# Case Study: A Nanobody Against the CdiA-CT RNase A Domain Protein of Pantoea

The target is the CdiA-CT RNase A domain-containing protein from the bacterium Pantoea.

Target sequence: MARPPNAISSFTNIDMAEKSVSDAIKVNKEWIKIWAASRPGHNLNIKYDTGKAIGYSLFRGSQKLTPATKVKVVLKYELYNGKPYYILTAFPEV

Starting nanobody, numbered sequentially along the chain, as is the target: DVQLVESGGGLVHPGGSLRLSCAASGRTSSIKVMGWFRQAPGKDREFVAAITWSSGLTYYADSVQGRFTISRDNDKNSVYLQMNSLKPEDTAVYYCAASLRIGDPENEKEYDYWGRGTQVTVSS

Structure prediction before any mutation:
């Protein structure tokens, strides 16, 4: 039985999503490399504060959208076609 | 299991330096990341610095970048935090933490073992 999330988030547009995710991976490049090299049985959560609004969150029990400047990217380890991981999900975070 | 014991805290004037140590014992071969967190009175515990055990890759909170240096001595199963140019806002209890996996270094929930902490007070 899945638990409902504490917040629902959305990027303002696809261009902001792609740039913020790319930047998050770039900034965390060496940590991602070490994580992947460990052949992990767990996902890696990385984050990056873009310093500007890139999306919004709606928290459980609230009707007000909250601007988000951070991006969170969840990477899943899976060695496929020479690639050690893929982006499982990404979302803006306050 | 892993036990962590911090030492080196104390009282120092602004601009001064302190070196914290964290000795790990027990099943230390499983450690993948060591980190330092701190908690000021009335505030949430916050990330300070982390280091990967085998490769020595370091990661710092923005607030301490350039002033603090994390290092490790694998032979002594120890990690250190050299704190320079200390400010009153660095006043906190500093905790050593260890993770058995490579995860998000800033997320305290990634860390499986914690020390009891050592007090650092920066005051005139």
């Amino acid at each position: 039985m899945a638990r409902p999330p504490n917040a629902i988030s959305s990027f303002t547009n696809i261009d902001m999503a792609e740039k913020s995710v790319s930047d998050a991976i770039k900034v965390n490049k060496e940590w991602i490399k070490i994580w992947a090299a460990s052949r992990p049985g767990h996902n890696l959560n990385i984050k990056y504060d873009t310093g500007k609004a890139i999306g919004y969150s709606l928290f459980r029990g609230s009707q007000k959208l909250t601007p988000a400047t951070k991006v969170k990217v969840v990477l899943k380890y899976e060695l496929y076609n020479g690639k050690p991981y893929y982006i499982l999900t990404a979302f803006p975070e306050v | 299991d892993v036990q962590l014991v911090e030492s080196g805290g104390g009282l120092v004037h602004p601009g001064g330096s302190l070196r914290l140590s964290c000795a790990a014992s027990g099943r230390t071969s499983s450690i993948k990341v060591m980190g330092w967190f701190r908690q000021a009175p009335g505030k949430d515990r916050e990330f300070v610095a982390a280091i990967t055990w085998s490769s020595g890759l370091t990661y710092y909170a923005d607030s301490v970048q350039g002033r603090f240096t994390i290092s490790r001595d694998n032979d002594k199963n120890s990690v250190y935090l050299q704190m320079n140019s200390l400010k009153p806002e660095d006043t906190a209890v500093y905790y050593c933490a260890a993770s058995l996996r490579i995860g998000d270094p800033e997320n305290e929930k990634e860390y499986d073992y914690w020390g009891r902490g050592t007090q650092v007070t920066v005051s005139s």

Every structure here is modeled and every effect on binding is a computed prediction; none has been measured.

## 1. Histidine in place of Thr52, leucine in place of Pro105

Thr52, in CDR2, rests against the target's Trp31 and Ile34. Pro105, in CDR3, also touches Trp31. Both mutations are made together.

The design is a better predicted binder than the start and becomes the current lead. His52 and Leu105 keep their predecessors' contacts. Elsewhere, the backbone of Thr58 now hydrogen-bonds to Trp31 and Asp104 forms a salt bridge with the target's Lys72, while Ile102 loses Ile34 and Gly103 loses its backbone bond to Trp31. Larger side chains, one aromatic and one nonpolar, probably suit the broad face of a tryptophan, but the two contributions cannot be separated.

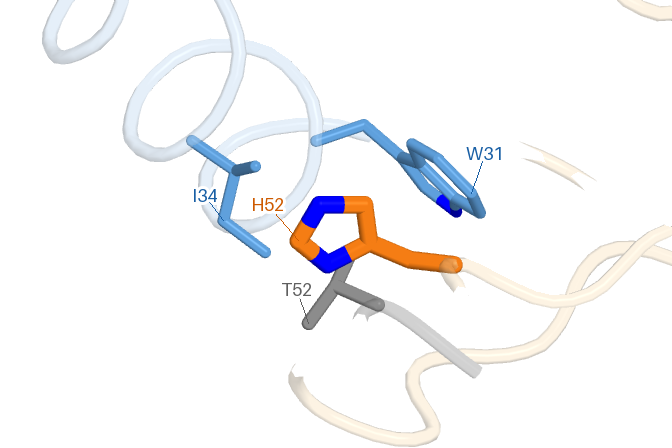
Histidine (orange) in place of Thr52 (gray), with the target's Trp31 and Ile34 in blue. Throughout, dashed lines are the polar contacts of just the one model drawn; the text counts only contacts that most of the models share.

## 2. Arginine in place of Thr58, glutamine in place of Arg101

Thr58, in CDR2, reaches Trp31 through its backbone. Arg101, in CDR3, lies against the target's His42.

Predicted binding is about the same, and the current lead stays. Arg58 keeps the backbone bond, and Gln101 still touches His42, now with a hydrogen bond. Tyr59 gains a contact with the target's Lys47, but Asp104 loses its salt bridge with Lys72. These gains and losses may roughly cancel.

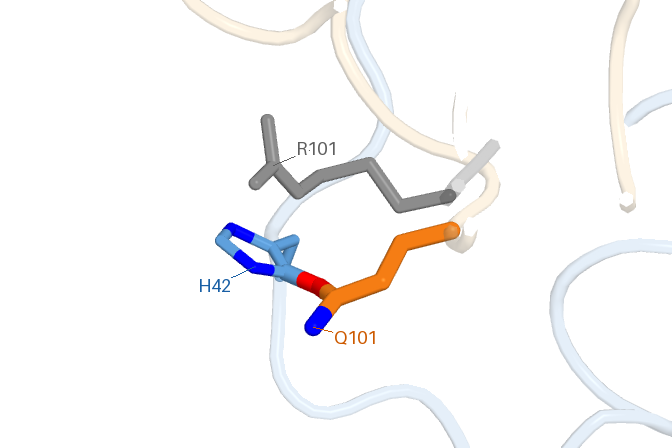
Glutamine in place of Arg101, with the target's His42.

## 3. Isoleucine in place of Leu57, leucine in place of Gly103

Leu57, in CDR2, packs against the target's Glu30, Trp31 and Ile34. Gly103, in CDR3, only just meets the stretch from His42 to Asn45.

The pair is computed to be highly unfavorable, and the current lead is kept. The model no longer settles on a reliable placement, so no new contacts can be read. Leucine adds bulk where glycine has no side chain, which may crowd the interface; isoleucine's different shape may also matter.

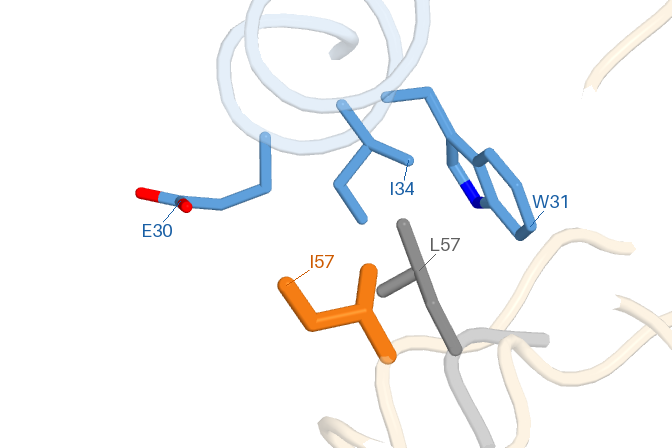
Isoleucine in place of Leu57, with the target's Glu30, Trp31 and Ile34.

## 4. Lysine in place of Arg101, valine in place of Ile102

Both residues sit in CDR3. Arg101 lies against His42. Ile102 packs on Trp31 and Trp35 of the target, and its backbone hydrogen-bonds to His42.

The predicted effect is positive, and this design becomes the current lead. Lys101 keeps the contact with His42. Val102 keeps Trp31 and the backbone bond but gives up Trp35. Gly103 gains a backbone-to-backbone hydrogen bond with the target's Asn45. That new bond may outweigh the packing lost with the smaller valine, though neither mutation can be credited alone.

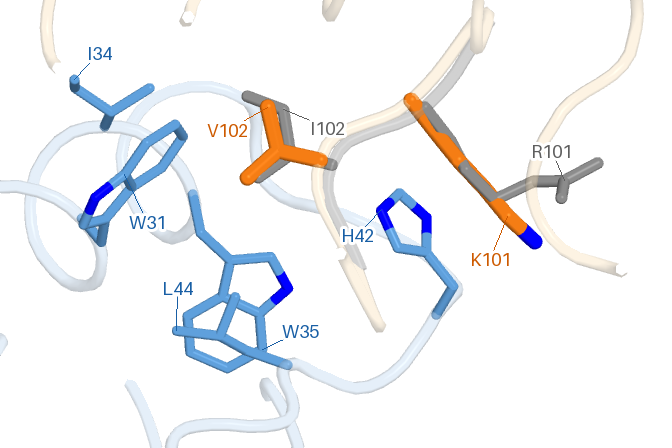
Lysine in place of Arg101 and valine in place of Ile102, with the target's Trp31, Trp35 and His42 among the residues drawn.

## 5. Tryptophan in place of His52, methionine in place of Gly103

His52 packs on Trp31 and Ile34 from CDR2. In CDR3, Gly103 pairs with Asn45, backbone to backbone.

The design is a far poorer predicted binder, and the current lead stands. Its binding arrangement is too uncertain to give contacts. Both replacements are larger than what they replace, so crowding is a plausible cause, at either site or both.

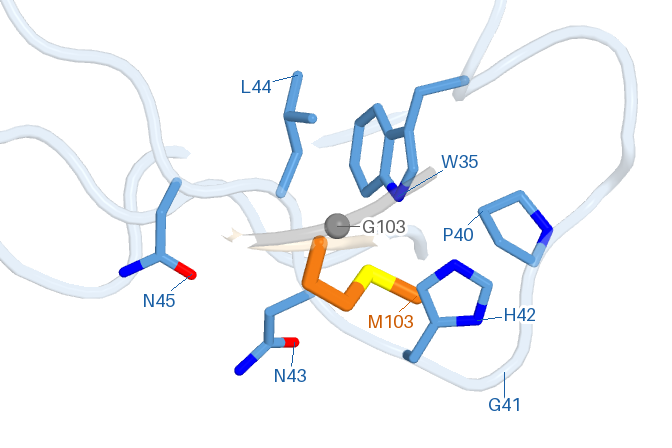
Methionine in place of Gly103, laid onto the earlier design's pose, with the target's His42, Asn43, Leu44 and Asn45 among the residues drawn.

## 6. Glutamate in place of Thr58, serine in place of Asp112

Thr58 hydrogen-bonds to Trp31 through its backbone. Asp112, in CDR3, has no steady contact with the target.

This design is predicted to stabilize the complex and becomes the current lead. Yet the listed contacts hardly change: Glu58 makes the same backbone bond, and Ser112 remains without a steady contact. The contacts do not explain the gain.

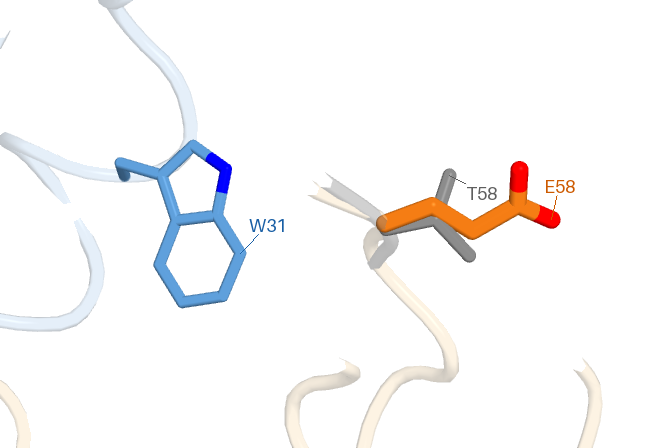
Glutamate in place of Thr58, with the target's Trp31.

## 7. Threonine in place of His52, isoleucine in place of Val102

His52 packs on Trp31 and Ile34. Val102 touches Trp31 and holds His42 through its backbone.

Predicted binding is far weaker, so the current lead remains. No dependable pose emerges. The starting design carries both Thr52 and Ile102 and still has a readable interface, so neither residue is ruled out everywhere. The likelier lesson is that their effect depends on the surrounding sequence.

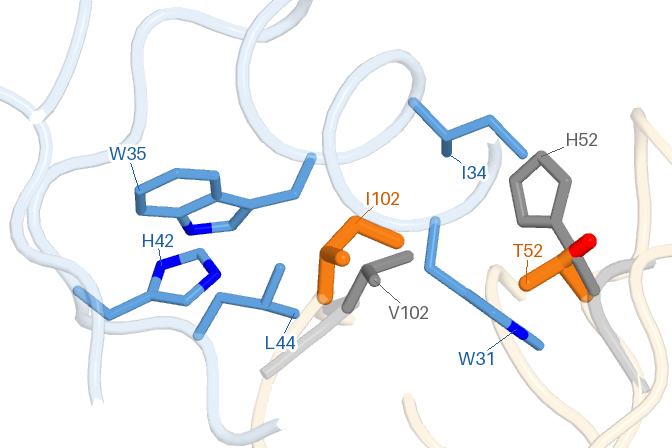
Threonine in place of His52 and isoleucine in place of Val102, laid onto the earlier design's pose, with the target's Trp31, Ile34 and His42 among the residues drawn.

## 8. Tyrosine in place of His52, tryptophan in place of Tyr59, aspartate in place of Glu106

His52 packs on Trp31 and Ile34, and its CDR2 neighbor Tyr59 touches Trp31 and Lys47. In CDR3, Glu106 contacts Lys47 and forms a salt bridge with it.

The predicted effect is strongly negative, and the current lead is unchanged. The modeled interface cannot be read with confidence. Aspartate keeps the negative charge but is shorter, so its reach to Lys47 may suffer; the two larger aromatic residues may also fit poorly.

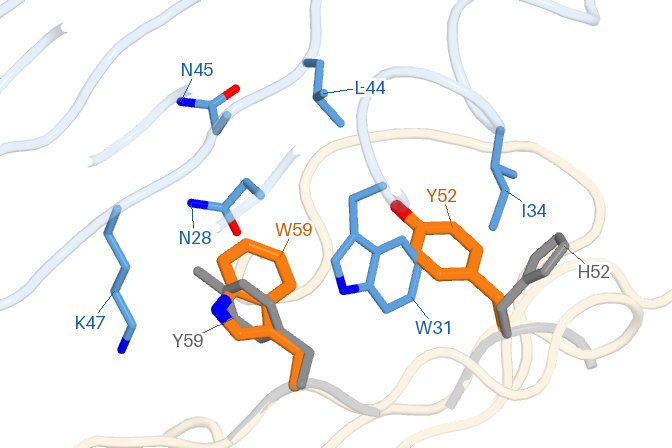
Tyrosine in place of His52 and tryptophan in place of Tyr59, laid onto the earlier design's pose, with the target's Trp31, Ile34 and Lys47 among the residues drawn.

## 9. Valine in place of Ile51, asparagine in place of Asp104, valine in place of Glu106

Ile51, in CDR2, grazes Trp31. Asp104, in CDR3, packs against Asn45, and Glu106 pairs with Lys47.

The combination is predicted to destabilize the complex severely; the current lead is retained. No trustworthy contacts remain to describe. Two negative charges disappear beside a target surface that offers lysines, a likely contributor, although the three mutations are not tested apart.

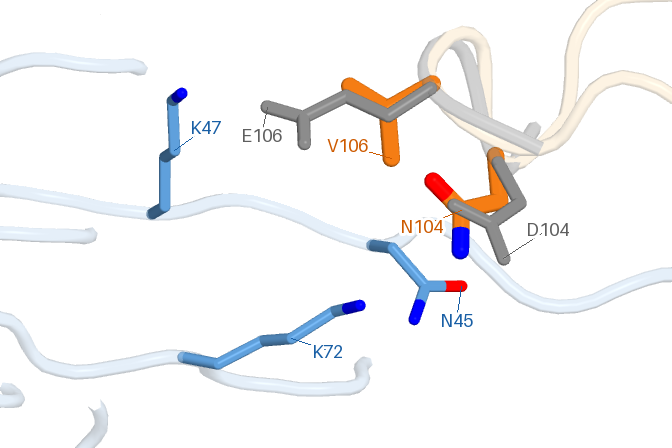
Asparagine in place of Asp104 and valine in place of Glu106, laid onto the earlier design's pose, with the target's Asn45, Lys47 and Lys72.

## 10. Tryptophan in place of Leu57, serine in place of Asp104

Leu57 packs on Glu30, Trp31 and Ile34. Asp104 rests against Asn45.

The design is a far poorer predicted binder, and the current lead holds. The model gives no clear view of how it would sit on the target. Tryptophan may be too large for leucine's place, while serine lacks aspartate's charge; either could contribute.

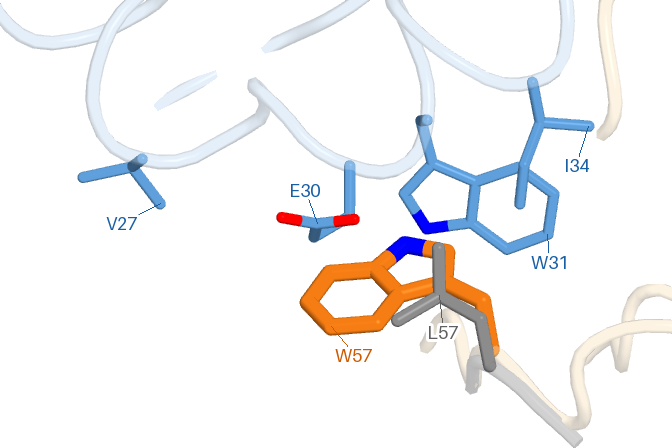
Tryptophan in place of Leu57, laid onto the earlier design's pose, with the target's Glu30, Trp31 and Ile34 among the residues drawn.

## 11. Leucine in place of Gly103, glycine in place of Asp104

Gly103 shares a backbone-to-backbone hydrogen bond with Asn45, and Asp104 packs on that same target residue.

These mutations are computed to be very unfavorable together, leaving the current lead in place. The contacts cannot be assigned. Bulk appears at position 103, and the acidic side chain vanishes at 104; both changes plausibly disturb the contact with Asn45.

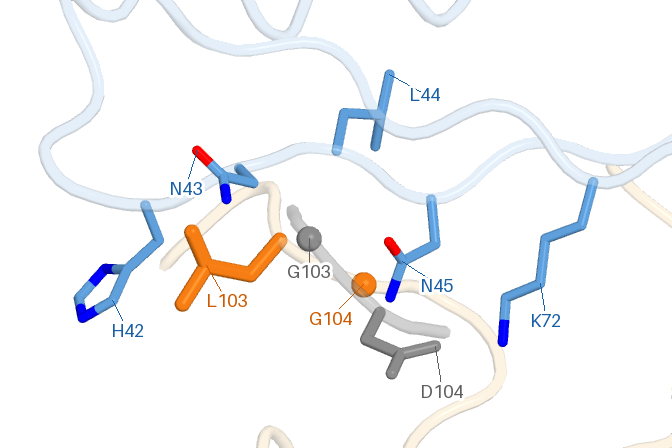
Leucine in place of Gly103 and glycine in place of Asp104, with the target's Asn45 and Lys72 among the residues drawn.

## 12. Threonine in place of Glu58, glycine in place of Ser99

Glu58 bonds to Trp31 through its backbone. Ser99, in CDR3, makes no steady contact with the target.

Predicted binding is essentially unchanged, and the current lead stays. Thr58 makes the same backbone bond, and Gly99 is likewise without a steady contact. A bond made by the backbone can probably tolerate different side chains.

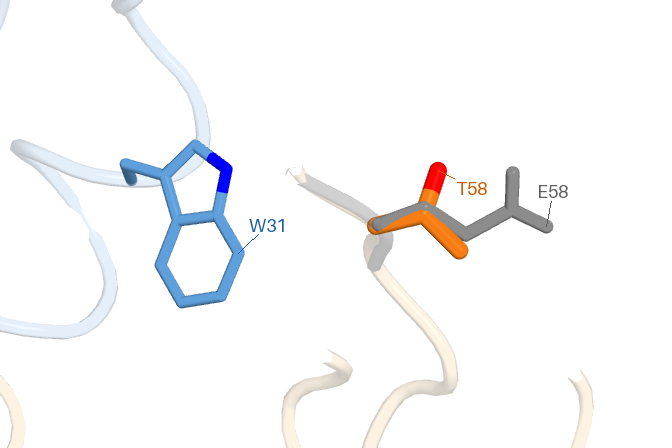
Threonine in place of Glu58, with the target's Trp31.

## 13. Isoleucine in place of Val102, isoleucine in place of Leu105

Val102 touches Trp31 and bonds to His42 through its backbone. Leu105 also packs on Trp31.

The design is a poorer predicted binder, and the current lead is kept. Both isoleucines retain the contacts of the residues they replace, so the contacts offer no explanation. Small differences in side-chain shape may be involved.

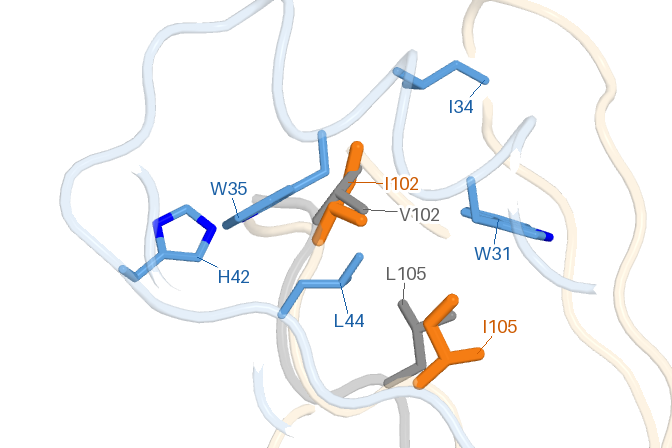
Isoleucine in place of Val102 and of Leu105, with the target's Trp31 and His42 among the residues drawn.

## 14. Leucine in place of Gly103, serine in place of Glu106

Gly103 pairs with Asn45, backbone to backbone, and Glu106 forms its salt bridge with Lys47.

Predicted binding is much weaker, and the current lead survives. Once more the pose is unreliable. Serine has no charge to offer Lys47, and leucine brings bulk to the glycine position; the design does not show which matters more.

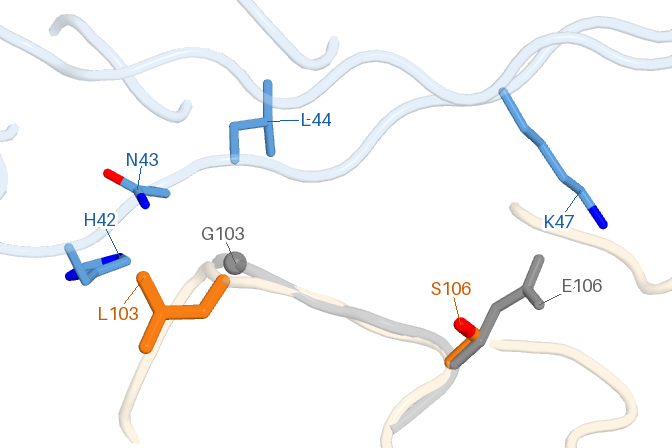
Leucine in place of Gly103 and serine in place of Glu106, laid onto the earlier design's pose, with the target's His42, Asn43, Leu44 and Lys47.

## 15. Arginine in place of Ser30, tryptophan in place of Glu110

Neither Ser30, in CDR1, nor Glu110, in CDR3, has a steady contact with the target.

The predicted effect is close to neutral, and the current lead stays. Trp110 now packs on His42, and Asp104 gains a hydrogen bond to Asn45, but Glu58 loses its backbone bond to Trp31. The new aromatic contact may be offset by that loss. Arg30 still has no steady contact.

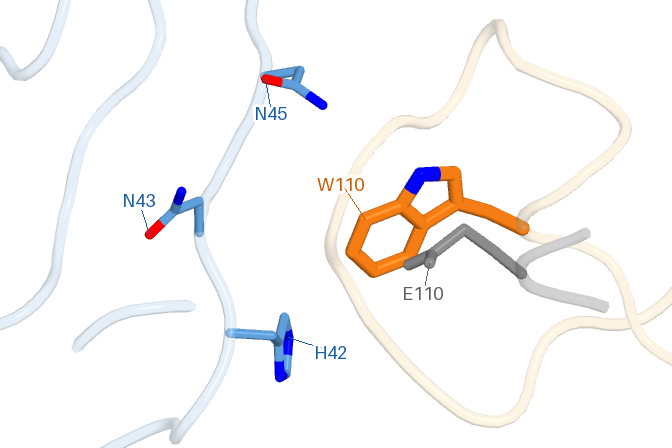
Tryptophan in place of Glu110, with the target's His42, Asn43 and Asn45.

## 16. Threonine in place of Glu58, glycine in place of Ser99, tryptophan in place of Glu110

Glu58 holds Trp31 through its backbone; Ser99 and Glu110 make no steady contact with the target.

The design is a better predicted binder and becomes the current lead. Thr58 preserves the backbone bond, Gly99 stays without a steady contact, and Trp110 packs on His42. A salt bridge between the binder's Asp62 and the target's Lys70 is lost. Since the first two mutations together change little in design 12, the gain probably comes from Trp110 in this setting.

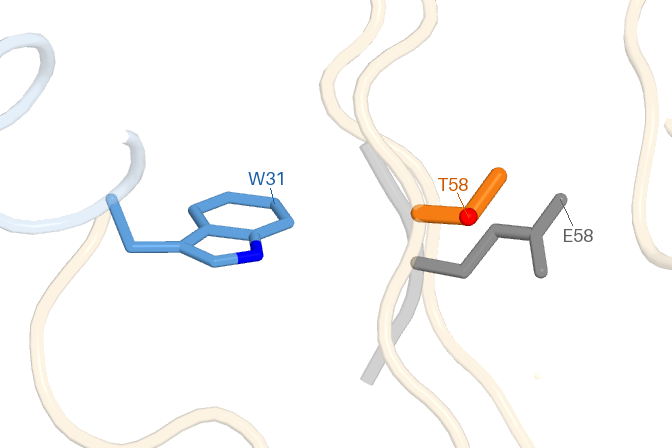
Threonine in place of Glu58, with the target's Trp31.

## The final design

The sixteenth design is the overall best, predicted to bind far better than the start, with a modeled interface of moderate confidence.

Final sequence: DVQLVESGGGLVHPGGSLRLSCAASGRTSSIKVMGWFRQAPGKDREFVAAIHWSSGLTYYADSVQGRFTISRDNDKNSVYLQMNSLKPEDTAVYYCAAGLKVGDLENEKWYSYWGRGTQVTVSS

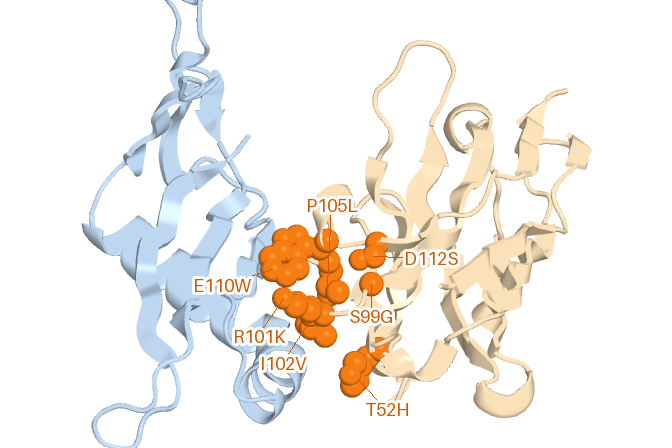
The whole final complex, with the target in pale blue, the binder in pale orange, and side chains that differ from the start as orange spheres.

## What this target wants from a binder

The predictions favor a binder built around the target's Trp31. His52, Leu57, Tyr59, Val102 and Leu105 all pack there, so these positions call for aromatic or nonpolar side chains of fitting size. Larger is not reliably better: tryptophan at 52, 57 or 59 appears only in designs that fare far worse, always alongside other mutations.

Position 103 favors glycine. Leucine or methionine there accompanies a severe predicted loss every time, though never as the only change. Positions 104 and 106 favor aspartate and glutamate, which can pair with Lys72 and Lys47; every replacement tried coincides with a large loss, again in combination.

Near His42, lysine at 101 and tryptophan at 110 both serve in the final design, though tryptophan's benefit seems to depend on its companions. Position 58 is tolerant, since its bond to Trp31 comes from the backbone. One weak point remains: the binder's Asp62 lies close to the target's Asp49, and like charges repel.

The predictions therefore advise keeping the nonpolar and aromatic contacts around Trp31, the acidic pair and the glycine, and avoiding added bulk at 103 or lost charge at 104 and 106.